Engineer: The target is thioredoxin from Rubinisphaera brasiliensis.

Target sequence: MAVKHANDSTFSQAVLQSNVPVLVDFHADWCPPCRMMDSTVNEIADELGPNADVVKVNVDDAQETAASYGIRSIPTFAVVHNGQVQTQLTGVVPKDQLLTELQRFTTM

Starting antibody Fv, heavy (VH) and light (VL): VH: QVQLQQPGAEVVKPGASVRLSCKASGYIFAGYGMNWVKQRPGQGLEWIGNIYPALDKVNHNEKFKSKATLTADTSSSTAYMQLSSLTSDDSAVYYCARASYYGEARVYWGQGTTLTVSS VL: DVQMTQSPASLSVSVGETVTITCRASENIKKILAWYQQKQGKSPQLLVYAASRLGAGVPSRFSGSGSGTQYSLKINSLQSEDFGSYYCQHYYKTPYTFGSGTKLEIK

Folding the sequences together gives this model.
Amino acid sequence: MAVKHANDSTFSQAVLQSNVPVLVDFHADWCPPCRMMDSTVNEIADELGPNADVVKVNVDDAQETAASYGIRSIPTFAVVHNGQVQTQLTGVVPKDQLLTELQRFTTM
Amino acid sequence: QVQLQQPGAEVVKPGASVRLSCKASGYIFAGYGMNWVKQRPGQGLEWIGNIYPALDKVNHNEKFKSKATLTADTSSSTAYMQLSSLTSDDSAVYYCARASYYGEARVYWGQGTTLTVSS
Amino acid sequence: DVQMTQSPASLSVSVGETVTITCRASENIKKILAWYQQKQGKSPQLLVYAASRLGAGVPSRFSGSGSGTQYSLKINSLQSEDFGSYYCQHYYKTPYTFGSGTKLEIK
């Protein structure tokens, strides 16, 4: 599946109302470690296909969402399932750790 | 509280190698890049490179690729820079630094290690 | 590599004056630029990131601006503690090069 994008107006539909677990990548274009994670999140989306969504949220376009999730540094990854945050990981995170956190919910 | 601790000084002979350390505390060490910066006496700042331990990723300034080797030990939260084939041009202060992006944005710096290459 | 041309190399100014320091990048760096202050014998300190955003705890008399290849740091109503050296740095793509620096001296 292709990586999706959300902002303050689309976040609820893309993430909170999703029928599958969602990996949320809070990022900005000016953030070098955020850009380093791009291939990782693309690979996760490809590997999990329709069983999960990957949604990028640019903090410059989603300031209310970032504030409500207490985002204090980027990149930050969140796993959301049934509208609830299950885990939140700050900094760069290796692919297998993100997969492990997300896959706990892919059979649901 | 984020802290980066570096030894204050090192004196070495030309032709030798040295390994400079940067011990980190107060954050998840592996999740952030550790940058190294050189400053010769009375001169400006030069970016040497960085390491992202969680990704096992090193980015080099080409100028320093053969001079500096960047490593990290996540069990001790310590980043290392080995400088080889030392000359007087390598005499400088070497800083480690970690950037924080968004929110309370800041860059955390070590105090710097003053390296003197002297016969 | 992206080259950073910083000017002026030095300034001698009085407390209360307004100072502007500039950096030009050899290519579009899309506002991915920081400014640092360094006082003698100390580590550098972040002033501005993303071209125009103040670092944590930085006084509002500092401001950054610019886009594309042209960037500026402005210090309004200079204070005696603002003496020191100033550096721009892009972090758009590796290597993350610094400008050559500006030494700010108080008359």

Numbering is sequential along each chain. Where is the site?

Analyst: It spans the target's W30 to M37, including the active-site cysteines, along with V59, D60 and the stretches around I74 and V92. All structures and binding outcomes here are computed, not measured.

Engineer: The first trial combines heavy Y52R and Y101L with light Y49L and R53F. What happens?

Analyst: Heavy Y52 lies against target P33, M36 and V92; heavy Y101 touches W30, P32, P33 and I74. Both light residues contact target W30, and R53 forms a salt bridge with D60. The mutant is predicted to bind far more weakly. It moves to another surface, with light L49 on target F105. Stripping several aromatic contacts probably undermines the original pose, though no mutation is isolated.

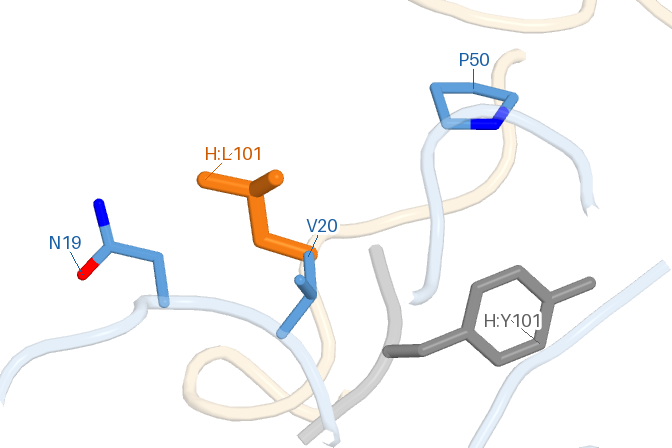
Heavy Y101L near target N19, V20 and P50, with the old binder overlaid on the new pose, old side chain gray, new orange and target blue. Here and below, any dashes link polar atoms that lie close in one sampled model; a bond that most other predictions lack is treated as absent in the text.

Engineer: What about heavy A54L, Y101N and G103T with light R53K?

Analyst: Besides the Y101 and R53 contacts, this involves heavy A54, which grazes target V92 and P94, and heavy G103, which grazes R72. Predicted binding is far weaker. No reliable pose emerges, so the cause is unclear.

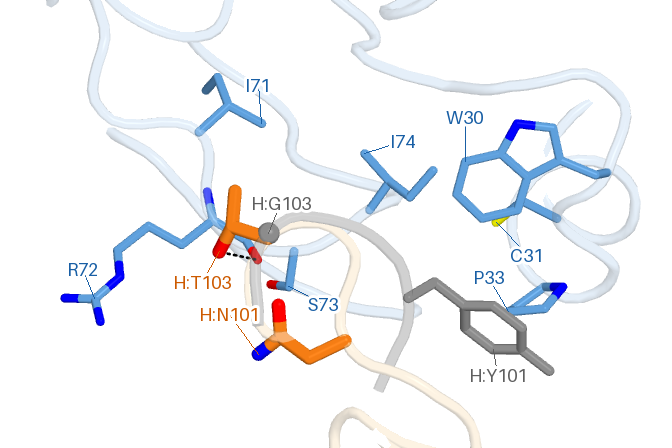
Heavy Y101N and G103T with target W30, P33 and I71 to I74.

Engineer: And heavy A54M alone?

Analyst: This CDR-H2 alanine only brushes target V92 and P94. With methionine, the antibody is predicted to bind much more weakly and has no dependable pose. There may be room for only a small side chain.

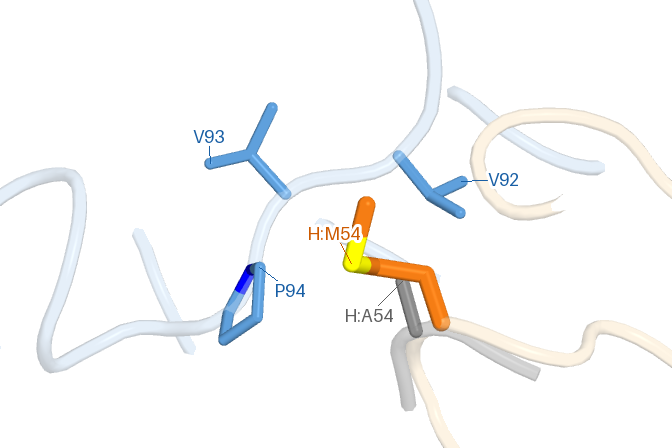
Heavy A54M beside target V92, V93 and P94.

Engineer: What does heavy G31N do?

Analyst: The CDR-H1 glycine makes a backbone-to-backbone hydrogen bond with target V92. The mutant is predicted to bind far more tightly and becomes the running best. Asparagine keeps that bond, adds one to the target's T90 backbone and rests against G91 and V92. Its amide probably suits this exposed backbone. Elsewhere, heavy E104 gains a salt bridge with target R72, while light Y91 loses its hydrogen bond to R35.

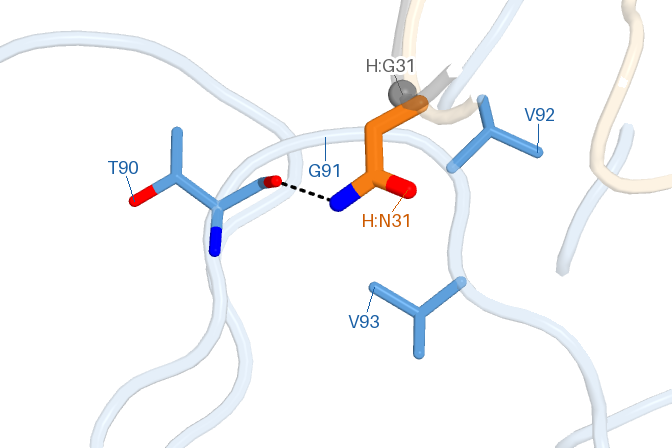
Heavy G31N alongside target T90 to V93.

Engineer: With N31 carried forward, how does heavy Y102L fare?

Analyst: This CDR-H3 tyrosine sits against target V59, A66, I71 and I74. Leucine is predicted to bind far more weakly. It keeps those contacts except for A66, which suggests that this hydrophobic patch needs the ring's reach and breadth.

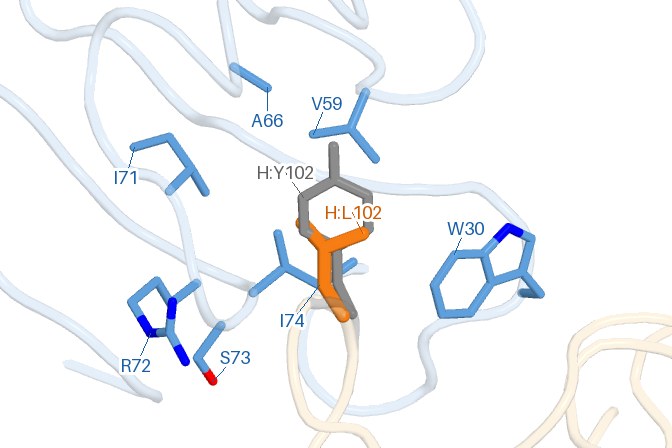
Heavy Y102L among target W30, V59, A66, I71 and I74.

Engineer: And its neighbor, with heavy Y101L alone?

Analyst: The tyrosine covers target W30 to P33, and its backbone hydrogen-bonds to that of I74. Predicted binding is about unchanged, so the running best stays. Leucine retains only W30, and heavy E104 loses its salt bridge. However, heavy Y32 gains hydrogen bonds to target S73 and T90, and heavy Y102 reaches W30, which may compensate.

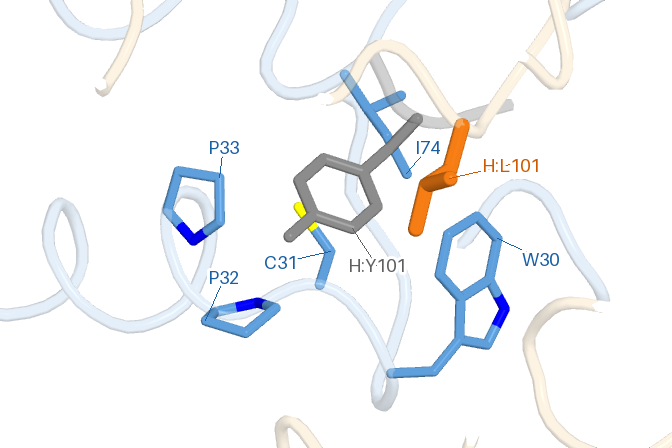
Heavy Y101L with target W30 to P33 and I74.

Engineer: What comes of heavy G103K?

Analyst: This CDR-H3 glycine just skims target R72. The lysine variant is predicted to bind more tightly and takes over as the running best. K103 lies against R72, and their backbones form a hydrogen bond. Heavy Y102 also reaches target R72, heavy A54 settles on V92, and heavy L55 on M36. Since lysine and arginine are both positive, the gain likely reflects packing and backbone positioning rather than charge.

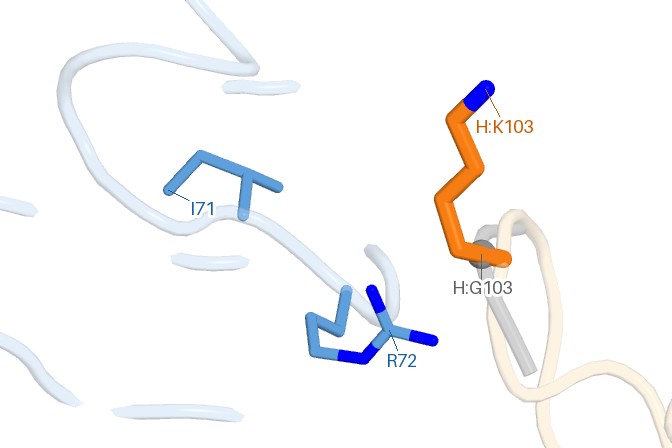
Heavy G103K beside target I71 and R72.

Engineer: With N31 and K103 in place, what about heavy Y102S?

Analyst: The tyrosine now contacts target W30, V59 and I71 to I74. Weaker binding is predicted. Serine touches only S73, heavy K103 loses its hold on R72, and heavy A54 leaves V92. The ring probably both fills the patch and steadies the loop. Contacts don't explain why leucine's penalty, on an earlier background, is larger.

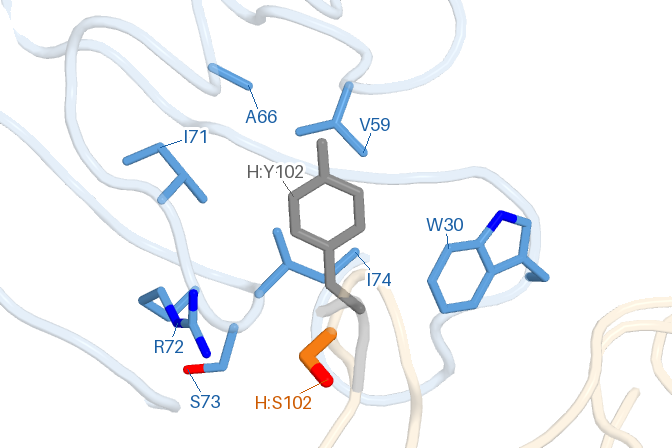
Heavy Y102S among target W30, V59, A66 and I71 to I74.

Engineer: Take heavy N31V, A54Y and Y102I with light R53H.

Analyst: Heavy N31 bonds to target T90 and V92, heavy A54 touches V92 and P94, heavy Y102 fills its patch, and light R53 meets W30 and D60. This combination is predicted to bind far more weakly, without a credible pose. Bulk at 54 and ring loss at 102 echo earlier trials, but their shares cannot be separated.

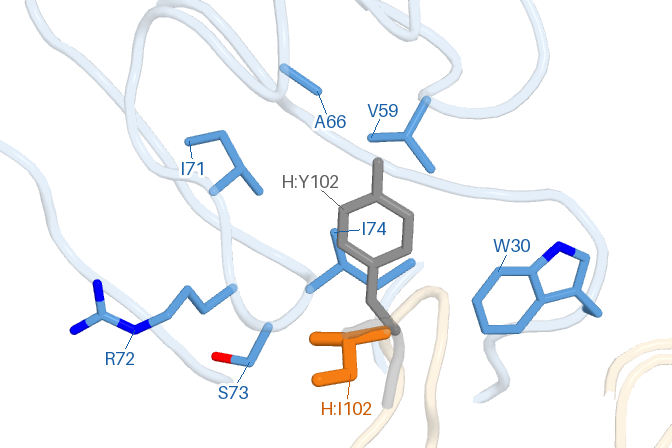
Heavy Y102I with target W30, V59, A66 and I71 to I74.

Engineer: Does light T94V change anything?

Analyst: This CDR-L3 threonine has no consistent target contact. Predicted binding stays about level, and the running best stands. The similarly sized valine makes no lasting contact either, which probably explains the indifference.

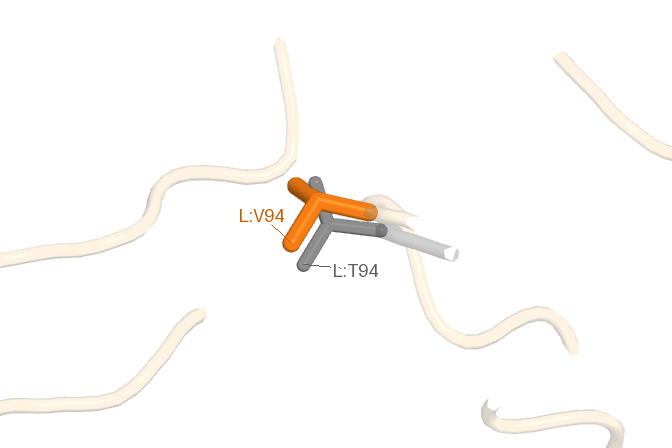
Light T94V, with no target residue close enough to draw.

Engineer: How about heavy N59D, Y101F and E104R with light Y91G?

Analyst: Heavy N59 grazes target M36, heavy Y101 covers W30 to P33, heavy E104 pairs with R72, and light Y91 rests on P32. Together, the mutations are predicted to bind more weakly. F101 preserves the tyrosine's contacts, but D59 and R104 engage nothing steadily. Light G91 loses target P32 while making a backbone hydrogen bond to R35, and heavy N31 and A54 stop packing against V92. Replacing a salt bridge with like charges is one plausible cause, though it isn't isolated.

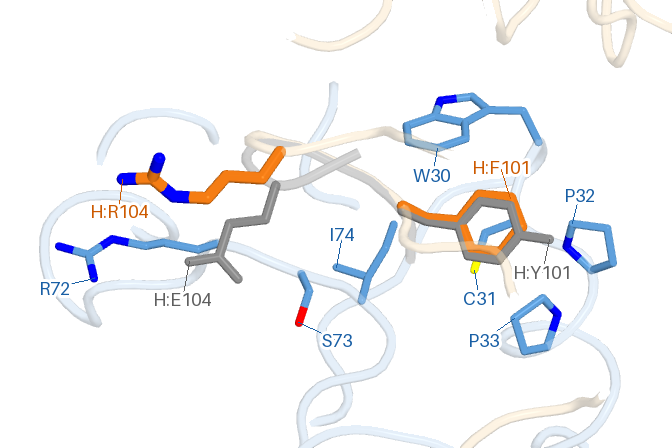
Heavy Y101F and E104R with target W30 to P33 and R72 to I74.

Engineer: And heavy Y101D?

Analyst: Here tyrosine spans target W30 to P33 and bonds to I74. Aspartate is predicted to bind more weakly. It touches only S73, and new hydrogen bonds from heavy Y32 and Y102 apparently don't make up the loss. A short, charged group probably suits this nonpolar surface less well than tyrosine or leucine.

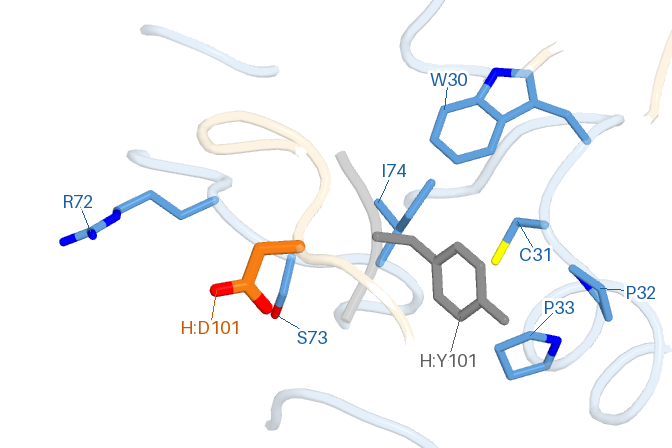
Heavy Y101D with target W30 to P33 and R72 to I74.

Engineer: What follows from heavy Y52F?

Analyst: This CDR-H2 tyrosine leans on target P33, M36 and V92. The prediction is for similar binding, leaving the running best in place. Phenylalanine loses P33 but keeps M36 and V92, so the hydroxyl seems dispensable.

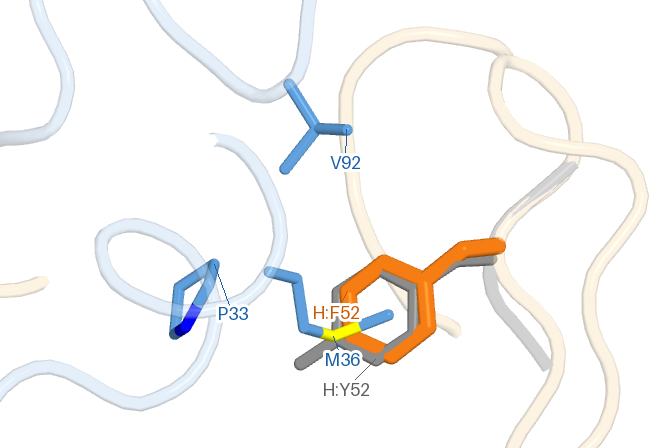
Heavy Y52F against target P33, M36 and V92.

Engineer: What about heavy Y101P?

Analyst: Again, the tyrosine supplies packing on target W30 to P33 and the I74 backbone bond. With proline, the antibody is predicted to bind far more weakly. Only the W30 contact remains, and heavy E104 loses its backbone bond to target R72. Leucine also keeps only W30 without a penalty, so proline's constraint on the loop's shape is a likelier cause than the lost contacts alone.

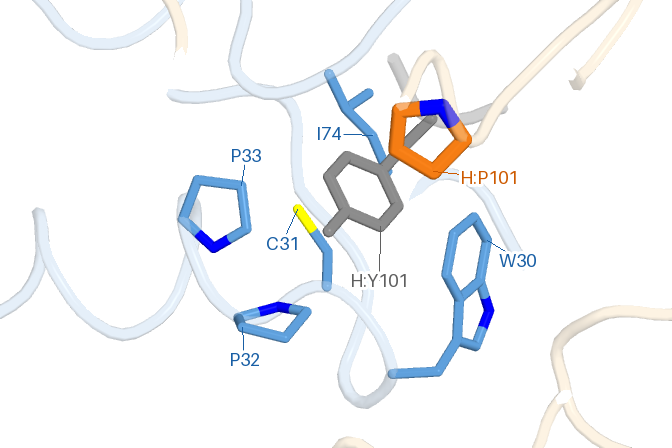
Heavy Y101P with target W30 to P33 and I74.

Engineer: How do heavy G33A, S100D and V107T fare with light Y49F?

Analyst: None of these heavy residues has a persistent target contact, while light Y49, in the framework, lies against target W30. The set is predicted to bind more tightly and becomes the running best. F49 keeps W30, and the new heavy residues stay out of steady contact. The contacts don't explain the gain; better loop support is possible, but no single mutation can be credited.

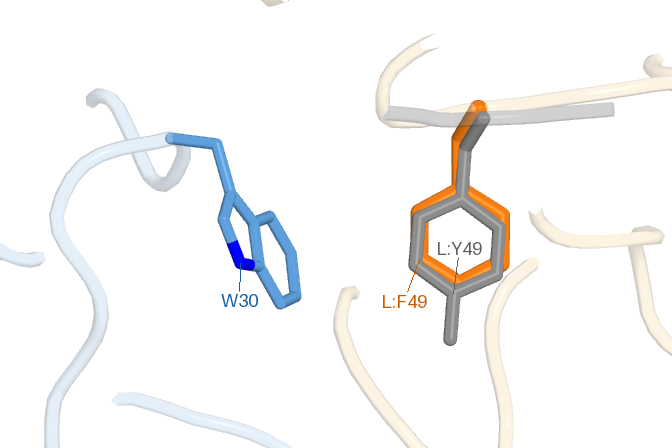
Light Y49F against target W30.

Engineer: On that background, what about heavy Y101I and Y102L with light F49V and Y96L?

Analyst: Heavy Y101 covers target W30 to P33, heavy Y102 fills the patch by V59 and I71, light F49 touches W30, and light Y96 touches P32. Binding is predicted to be far weaker, and no convincing pose forms. Swapping these rings for smaller aliphatic groups probably removes too much packing, consistent with Y102L alone.

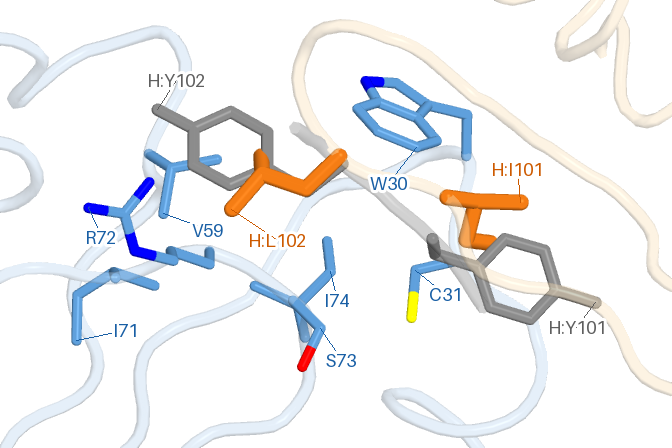
Heavy Y101I and Y102L with target W30, C31, V59 and I71 to I74.

Engineer: Which design is best overall?

Analyst: It carries heavy G31N, G33A, S100D, G103K and V107T with light Y49F. It is predicted to bind far more tightly than the start, with a confidently modelled interface.

Final sequences: VH: QVQLQQPGAEVVKPGASVRLSCKASGYIFANYAMNWVKQRPGQGLEWIGNIYPALDKVNHNEKFKSKATLTADTSSSTAYMQLSSLTSDDSAVYYCARADYYKEARTYWGQGTTLTVSS VL: DVQMTQSPASLSVSVGETVTITCRASENIKKILAWYQQKQGKSPQLLVFAASRLGAGVPSRFSGSGSGTQYSLKINSLQSEDFGSYYCQHYYKTPYTFGSGTKLEIK

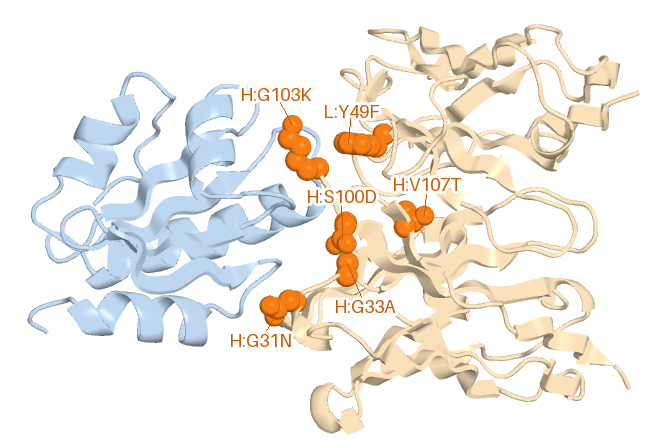
The whole final complex, target pale blue and binder pale orange, with side chains changed from the start as orange spheres.

Engineer: So what does this target want from a binder?

Analyst: The predictions favor asparagine at heavy 31 against the target's T90 to V92 backbone, tyrosine at heavy 102 on the hydrophobic patch, and lysine at heavy 103 along target R72, with heavy E104 supplying the opposite charge. Heavy 101 takes tyrosine or leucine, and heavy 52 tyrosine or phenylalanine. The best model surrounds target W30 with light I32, F49, A50 and R53, which also pairs with target D60, while light Y91 and Y96 cover P32. The predictions argue against bulk at heavy 54, aspartate or proline at heavy 101, smaller replacements at heavy 102, and removing several aromatic contacts at once.